# Antibody variants against ribosomal protein bL21

The target was the bacterial large ribosomal subunit protein bL21.

Target sequence: MYAVIFCGGKQHKVSEGDVLSVELLDAEAGSTIELDKVLLLSDGTNIKVGAPYVEGAKVTAEVLGVHGGEKIKIVKFRRRKHHQKVTGHRQWYTDLKITGIAG

Starting Fv, with heavy (HC) and light (LC) chains each numbered sequentially: VH: EVQLVESGAEVKKPGSSVKVSCKASGDTFSDLAISWVRQAPGQGLEWMGGILSSLGITNYAQKFQGRVTITADESTSTAYMELSSLRSEDTAVYYCARALTYYGGGLLLTLSMDVWGQGTTVTVSS VL: QSALTQPASVSGSLGQSVTISCTGSSSGVGTLPDPSWYQQHPGKAPNLMIYDDDRASGVSNRFSGSKSGNTASLTISGLQAEDEADYYCSSLISPSSLVFGGGTKLTVL

Here is the predicted structure of the unmutated complex.
């Protein structure tokens, strides 16, 4: 059984037990969240396609924590240098473990 | 090149508030993020919260939510940490530090602290 | 209390190497996010030594950081008397809070 979810402006194909990285969310490690923007749901035989979302479908996930993406040092004169001291230019993500797919 | 100088030691009674200042020099204050860390006598380090000066965006550790207020005054290049409803367990050295941060998804993350103030001793006793 | 566990103390002789560990208590499957290491001498403010795998400005190359799974390590080679201090790790285990380990006292014999 798998679902295609829309999260953080991107589509993700997920199955129970998968670990995925999404755009940073305001959610603490160890908490459980529900992802209800389900574009497609498949049980291997039947497929439900959303218009745009499958009604009543939900994907549950445990928040594992956060991590930073690949470090890319692009040094530009003065402006980037000062900005880099305060705010890193590296993207950060929320890691999720899919614990259930319903609908 | 960045230097942080904190206000002097404080002696406070239980139930009162303390406001510690942190004056920055050597860089543009609006480009700074400031974190606050405390250390009780003989104990380890405890992150309290931080502020991104340019946007006034704060993040507080859950333990201090509701008691701590962190502010910044660009005109004086000074950050402040105010802790209310003081108890004897709040006796500690309070440090400010320049932080490397990430702001995204509506969240301010504190990643590390590379320049530290000298610390302010706050004693809470009756 | 802390979600990051460090040994209470470690020791080593002059010129030797020591490693201080920092282990997350949570079950995550990834590595610790951007662990950092701070040195603190008695009566002094902490000093950033390592951010993730990068040494802070002015820090000797005798100090190095690494991580594997849920454990970060600080390695100090060529131990000198001045290395005797308390060492703290930190990591962003929670988006709402930077967490410090409980600290490790390094004694140089």
């Amino acid at each position: 059984m798998y679902a295609v979810i829309f999260c953080g402006g991107k589509q993700h194909k997920v199955s129970e037990g998968d670990v995925l990285s999404v755009e940073l969310l305001d959610a603490e490690a160890g908490s459980t969240i529900e992802l209800d923007k389900v574009l497609l749901l498949s049980d291997g035989t039947n497929i439900k396609v959303g218009a745009p979302y499958v009604e009543g479908a939900k994907v549950t996930a445990e928040v594992l924590g956060v991590h930073g993406g690949e470090k890319i040092k692009i040094v530009k004169f003065r402006r980037r240098k000062h900005h880099q001291k305060v705010t890193g230019h590296r993207q950060w993500y929320t890691d999720l473990k899919i614990t259930g797919i319903a609908g | 090149e960045v230097q942080l100088v904190e206000s002097g030691a404080e002696v406070k009674k239980p139930g009162s508030s303390v406001k510690v200042s942190c004056k920055a020099s050597g860089d543009t204050f609006s480009d700074l993020a400031i974190s606050w860390v405390r250390q009780a006598p003989g104990q380890g380090l405890e992150w309290m919260g931080g502020i991104l000066s340019s946007l006034g965006i704060t993040n507080y550790a859950q333990k201090f939510q509701g008691r701590v207020t962190i502010t910044a005054d660009e005109s004086t290049s000074t950050a402040y940490m105010e802790l209310s409803s003081l108890r004897s367990e709040d006796t500690a050295v309070y440090y400010c530090a320049r932080a490397l941060t990430y702001y995204g998804g509506g969240l301010l993350l504190t990643l590390s602290m590379d320049v530290w103030g000298q610390g302010t001793t706050v004693t809470v006793s009756s | 209390q802390s979600a990051l566990t460090q040994p209470a103390s470690v020791s080593g002789s002059l010129g030797q190497s020591v490693t201080i560990s920092c282990t997350g208590s949570s079950s995550g499957v990834g590595t610790l996010p951007d662990p950092s290491w701070y040195q603190q001498h008695p009566g002094k403010a902490p000093n950033l030594m390592i951010y993730d795998d990068d040494r802070a400005s002015g820090v000797s190359n005798r100090f190095s950081g690494s991580k594997s799974g849920n454990t970060a390590s600080l390695t100090i080679s060529g131990l000198q008397a001045e290395d005797e201090a308390d060492y703290y790790c930190s990591s962003l285990i929670s988006p709402s809070s930077l967490v410090f380990g409980g600290g490790t006292k390094l004694t140089v014999l």

The structures and binding effects described here, however plausible, were computed rather than measured.

## CDR-H3 and the light-chain loops around target Trp92

The first mutant, with proline in place of HC Leu109, was expected to bind far less tightly than the starting design. This CDR-H3 leucine had rested against target Leu24 and Trp92. Proline may have removed that hydrophobic cover or distorted the loop, but the mutant could not be placed reliably on the target. Leucine stayed.

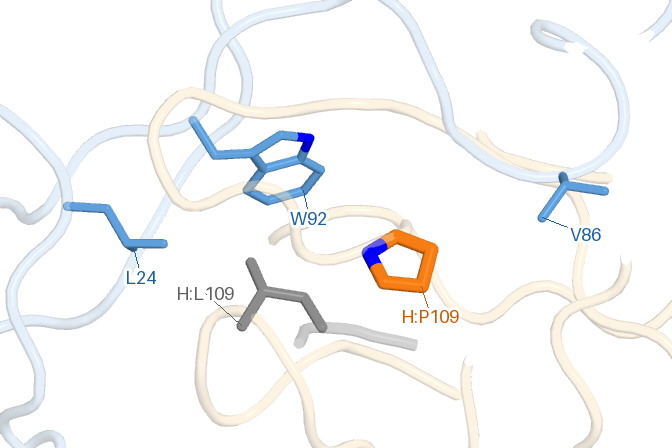
Proline (orange) in place of HC Leu109 (gray), overlaid on the earlier pose, with target Leu24, Val86 and Trp92 in blue. Each close-up shows one of several predicted models, with close polar atoms joined by dashes; the text goes by what most predictions agree on, which may be fewer bonds.

The next mutant had glutamate in place of HC Tyr102 and arginine in place of LC Thr31, and its predicted binding improved. The tyrosine had lain across target Leu24, Arg90, Gln91 and Trp92; glutamate instead formed a salt bridge with Arg90 and a hydrogen bond to Trp92. In CDR-L1, where threonine had lacked a steady partner, arginine lay against target His67 and paired with Asp95. Matching charges plausibly helped, though neither replacement was tested alone. Both were carried forward.

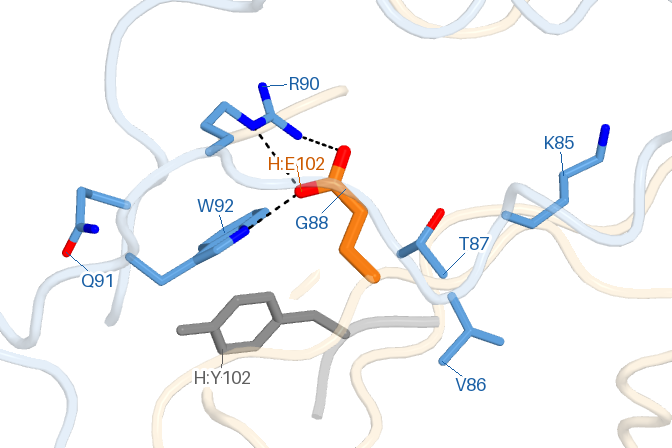
Glutamate in place of HC Tyr102, beside target Arg90, Gln91 and Trp92.

Tryptophan in place of both LC Asp34 and LC Pro95 rendered the modelled antibody far less sticky than the best design so far. The aspartate, in CDR-L1, had paired with target Lys71 and Arg90, while the proline, in CDR-L3, had met target Leu24 and Val66. No trustworthy structure emerged, so crowding by the large rings was only a possible explanation. Neither replacement was kept.

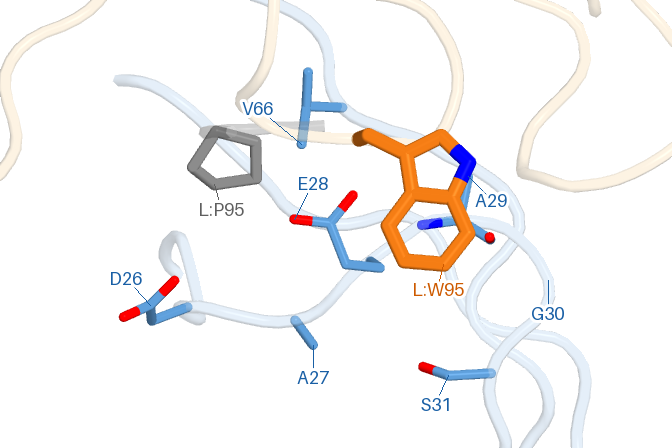
Tryptophan in place of LC Pro95, overlaid on the earlier pose near target Ala27, Glu28 and Val66.

With arginine in place of LC Gly30, computed binding came out about equal to that of the best design so far. Glycine had made no lasting contact. Arginine reached target Leu64, but neighbouring LC Val29 lost its contact with target Asp95, and the small gains and losses may have cancelled. Glycine was retained.

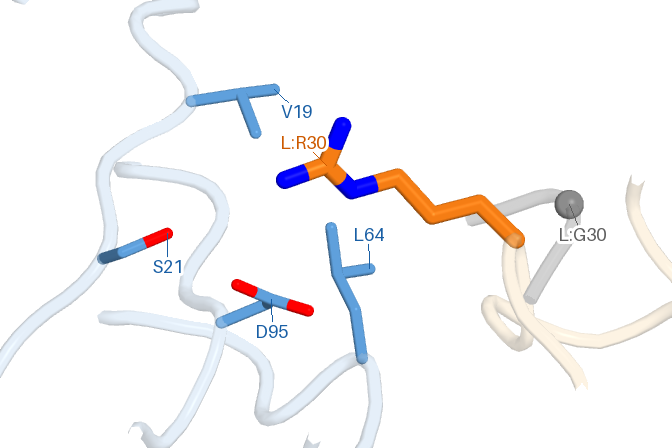
Arginine in place of LC Gly30 near target Leu64 and Asp95, with the earlier binder overlaid on the new pose.

With alanine in place of HC Asp31 and threonine in place of LC Pro33, the antibody was predicted to be an equivalent binder. The CDR-H1 aspartate had only grazed target His82, and alanine found no partner. Threonine kept the proline's contact with target Trp92 and exchanged packing against His67 for a hydrogen bond to the Val66 backbone, apparently an even trade. The pair was set aside.

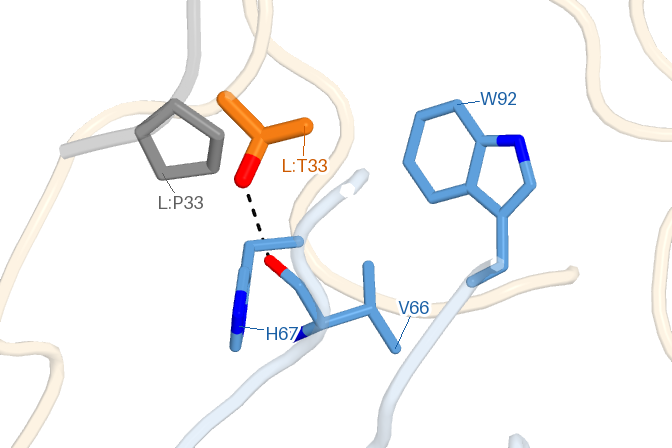
Threonine in place of LC Pro33, with target Val66, His67 and Trp92.

The mutant with threonine in place of HC Asp31 matched the best design so far in predicted binding. It gave up only the glancing contact with target His82, again suggesting that this position contributed little. Aspartate stayed.

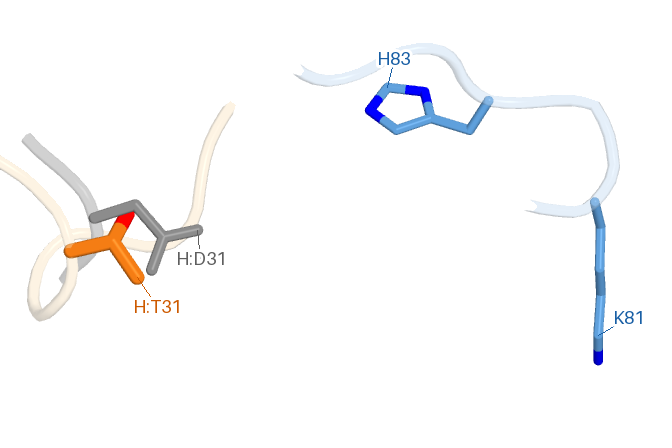
Threonine in place of HC Asp31, with target Lys81 and His83.

## CDR-H3 against target Leu24 and Trp92

A mutant with glutamine in place of both HC Thr101 and HC Gly104 was expected to bind more tightly than the best design so far. Position 101 only skimmed the target with either side chain. At 104, where glycine had brushed target Leu24, glutamine settled against Leu24 and Trp92 and hydrogen-bonded to the Trp92 backbone. A side chain long enough to pack, with a polar tip, seemed to suit that spot, although the two effects were not separated. Both glutamines were carried forward.

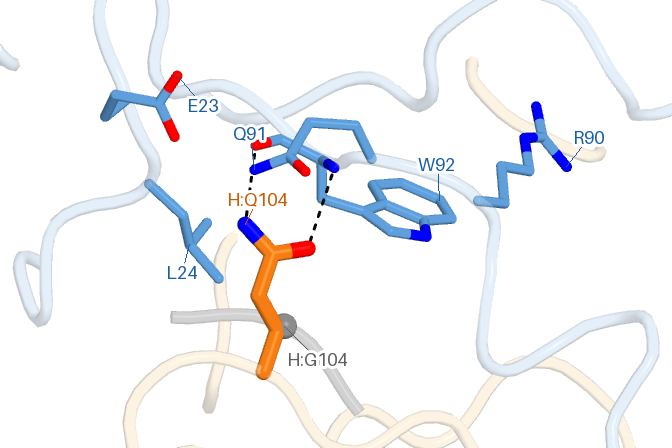
Glutamine in place of HC Gly104, with target Leu24, Gln91 and Trp92.

Phenylalanine in place of HC Leu109, together with isoleucine in place of LC Arg31, impaired predicted binding. Phenylalanine met target Leu24 and Trp92 as leucine had. Isoleucine, however, merely brushed target Val66, losing the arginine's hydrogen bond to His67 and salt bridge with Asp95, and the antibody shifted on the target. The lost polar contacts, the added bulk or both could have been responsible. Neither replacement was kept.

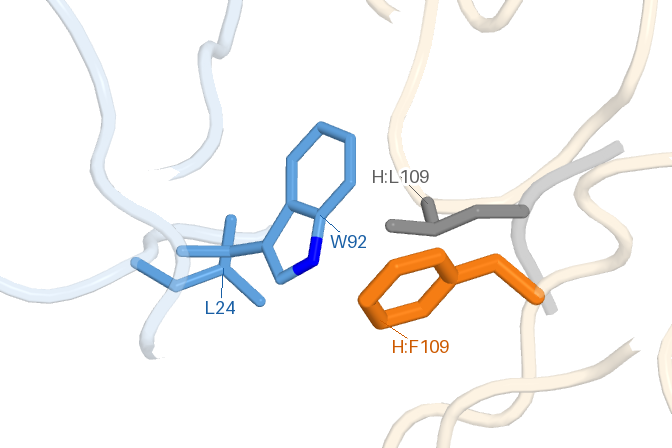
Phenylalanine in place of HC Leu109, with target Leu24 and Trp92.

## CDR-L3 and the target loop around Glu28

Glycine in place of LC Ser96 left the modelled antibody about as sticky as the best design so far. Serine had made only marginal contact with target Glu28, and glycine made none that lasted. The antibody shifted and LC Ser97 lost its hydrogen bond to target Glu28, at no evident cost. Glycine was not adopted.

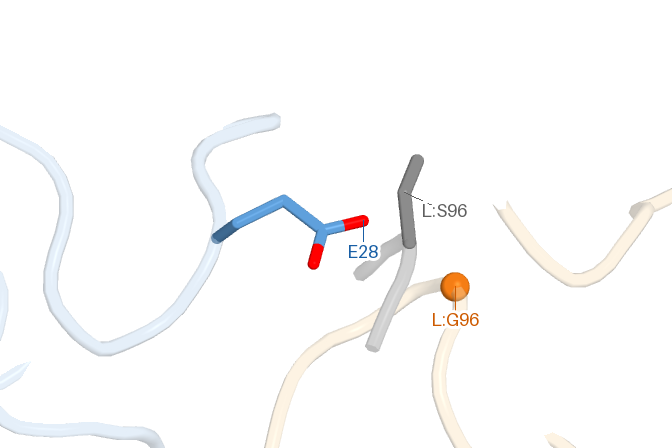
Glycine in place of LC Ser96, near target Glu28.

With arginine in place of LC Ser96, computed binding came out far stronger than for the best design so far. Arginine formed a salt bridge with target Asp26, lay along target Glu28 and hydrogen-bonded to it through its own backbone. A long, positive side chain apparently suited this acidic loop, which serine had hardly reached. The gain came from one replacement, despite a lost hydrogen bond between HC Glu102 and target Trp92, and the arginine was carried forward.

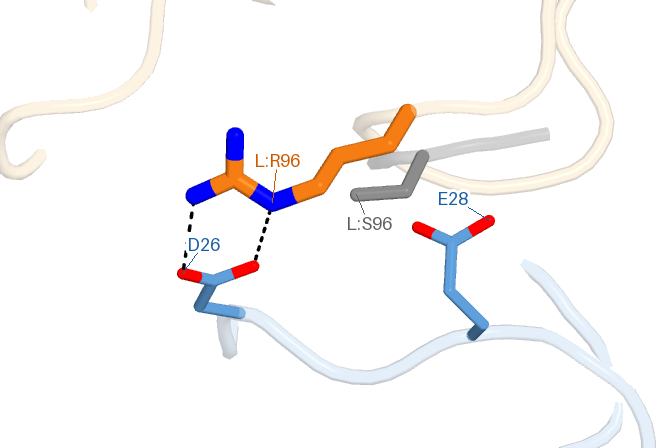
Arginine in place of LC Ser96, with target Asp26 and Glu28.

## The CDR-H3 leucines and the surrounding loops

With lysine in place of HC Leu100 and serine in place of HC Leu107, the antibody was predicted to be an inferior binder to the best design so far. Neither residue at 100 engaged the target steadily. Leu107 had covered target Leu24 and Asp26, which the small, polar serine scarcely reached. Lost packing was the simplest reading, though lysine could have acted indirectly. Both leucines stayed.

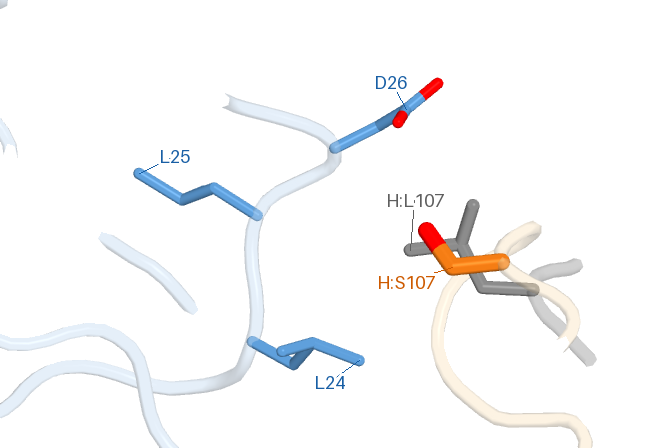
Serine in place of HC Leu107, with target Leu24, Leu25 and Asp26.

The mutant with methionine in place of HC Leu107 and phenylalanine in place of HC Leu109 fell far short of the best design so far in predicted binding. Both kept the leucines' partners, and methionine added target Leu25, so the local contacts did not explain the drop. Further off, LC Arg96 and Ser97 lost their hold on target Glu28, hinting that reshaping CDR-H3 disturbed the fit of CDR-L3. The pair was dropped.

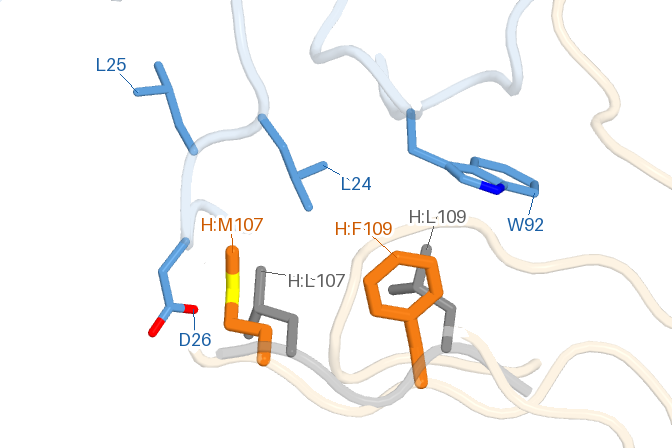
Methionine in place of HC Leu107 and phenylalanine in place of HC Leu109, with target Leu24, Leu25, Asp26 and Trp92.

The mutant with isoleucine in place of LC Asp34 was expected to bind about as well as the best design so far. The salt bridge with target Arg90 gave way to packing against that residue, and contact with target Trp92 remained. HC Glu102 also regained its hydrogen bond to target Trp92, perhaps offsetting the lost charge pair. Aspartate was retained.

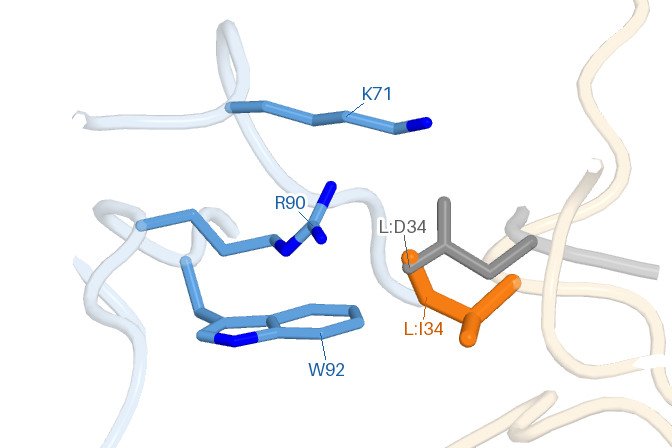
Isoleucine in place of LC Asp34, with target Lys71, Arg90 and Trp92.

With phenylalanine in place of HC Leu52 and threonine in place of LC Arg31, predicted binding was impaired. In CDR-H2, phenylalanine reached target Val86, where leucine had made no steady contact. Threonine lost the arginine's packing against target His67, and LC Pro33 let go of that histidine too. Those losses may have outweighed the new contact, and neither replacement was kept.

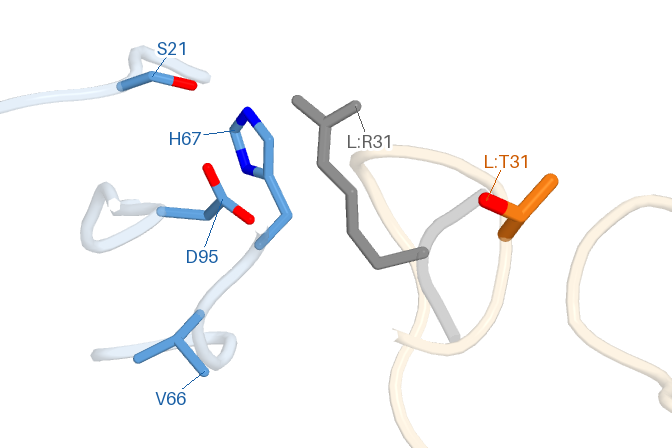
Threonine in place of LC Arg31, with target Val66, His67 and Asp95.

Phenylalanine in place of HC Leu52, combined with glutamine in place of HC Leu111, rendered the modelled antibody less sticky. This time phenylalanine, like the leucine before it, found no stable partner. Glutamine kept Leu111's contact with target Trp92 and added a hydrogen bond to Arg90, but LC Pro33 and Asp34 came away from the tryptophan. A polar group may have loosened that cluster, though a cost from phenylalanine could not be excluded. The mutant was set aside.

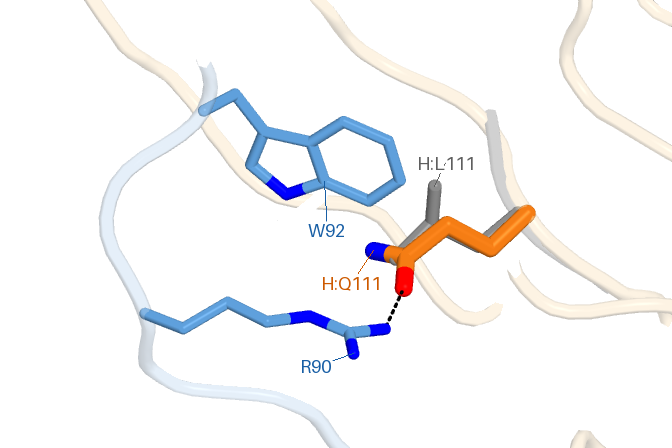
Glutamine in place of HC Leu111 near target Arg90 and Trp92, with the earlier binder overlaid on the new pose.

## The whole interface

The best design overall carried HC Gln101, Glu102 and Gln104 with LC Arg31 and Arg96. It was predicted to bind far better than the start, with a confidently modelled interface.

Final sequence: VH: EVQLVESGAEVKKPGSSVKVSCKASGDTFSDLAISWVRQAPGQGLEWMGGILSSLGITNYAQKFQGRVTITADESTSTAYMELSSLRSEDTAVYYCARALQEYQGGLLLTLSMDVWGQGTTVTVSS VL: QSALTQPASVSGSLGQSVTISCTGSSSGVGRLPDPSWYQQHPGKAPNLMIYDDDRASGVSNRFSGSKSGNTASLTISGLQAEDEADYYCSSLISPRSLVFGGGTKLTVL

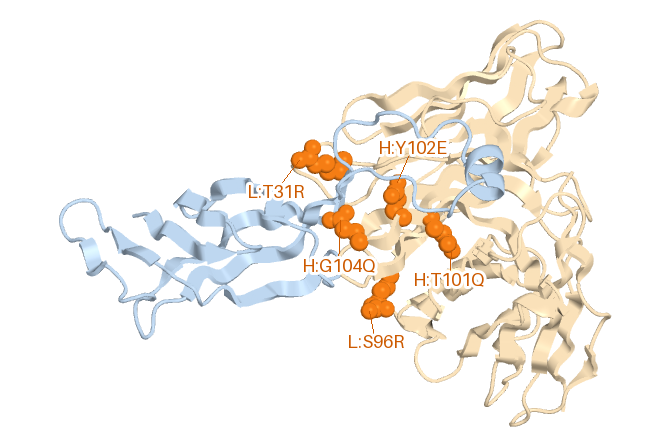
The final complex, with the target pale blue, the binder pale orange and the side chains that differ from the start as orange spheres.

The predictions favored a hydrophobic centre over target Leu24, Val66 and Trp92, supplied by HC Leu107, Leu109 and Leu111 with LC Leu92 and Pro95. Around it they favored long polar or charged side chains. The clearest case was arginine at LC 96, facing target Asp26 and Glu28. Arginine at LC 31 against target His67, glutamine at HC 104 against target Trp92, and glutamate at HC 102 near target His89 and Arg90 were supported only by paired replacements.

HC 31 and LC 30, 33 and 34 each tolerated a change without predicted benefit. The combinations to avoid were those that removed LC Arg31, put tryptophans at both LC 34 and 95, or exchanged the contacting CDR-H3 leucines for proline, polar or bulkier residues.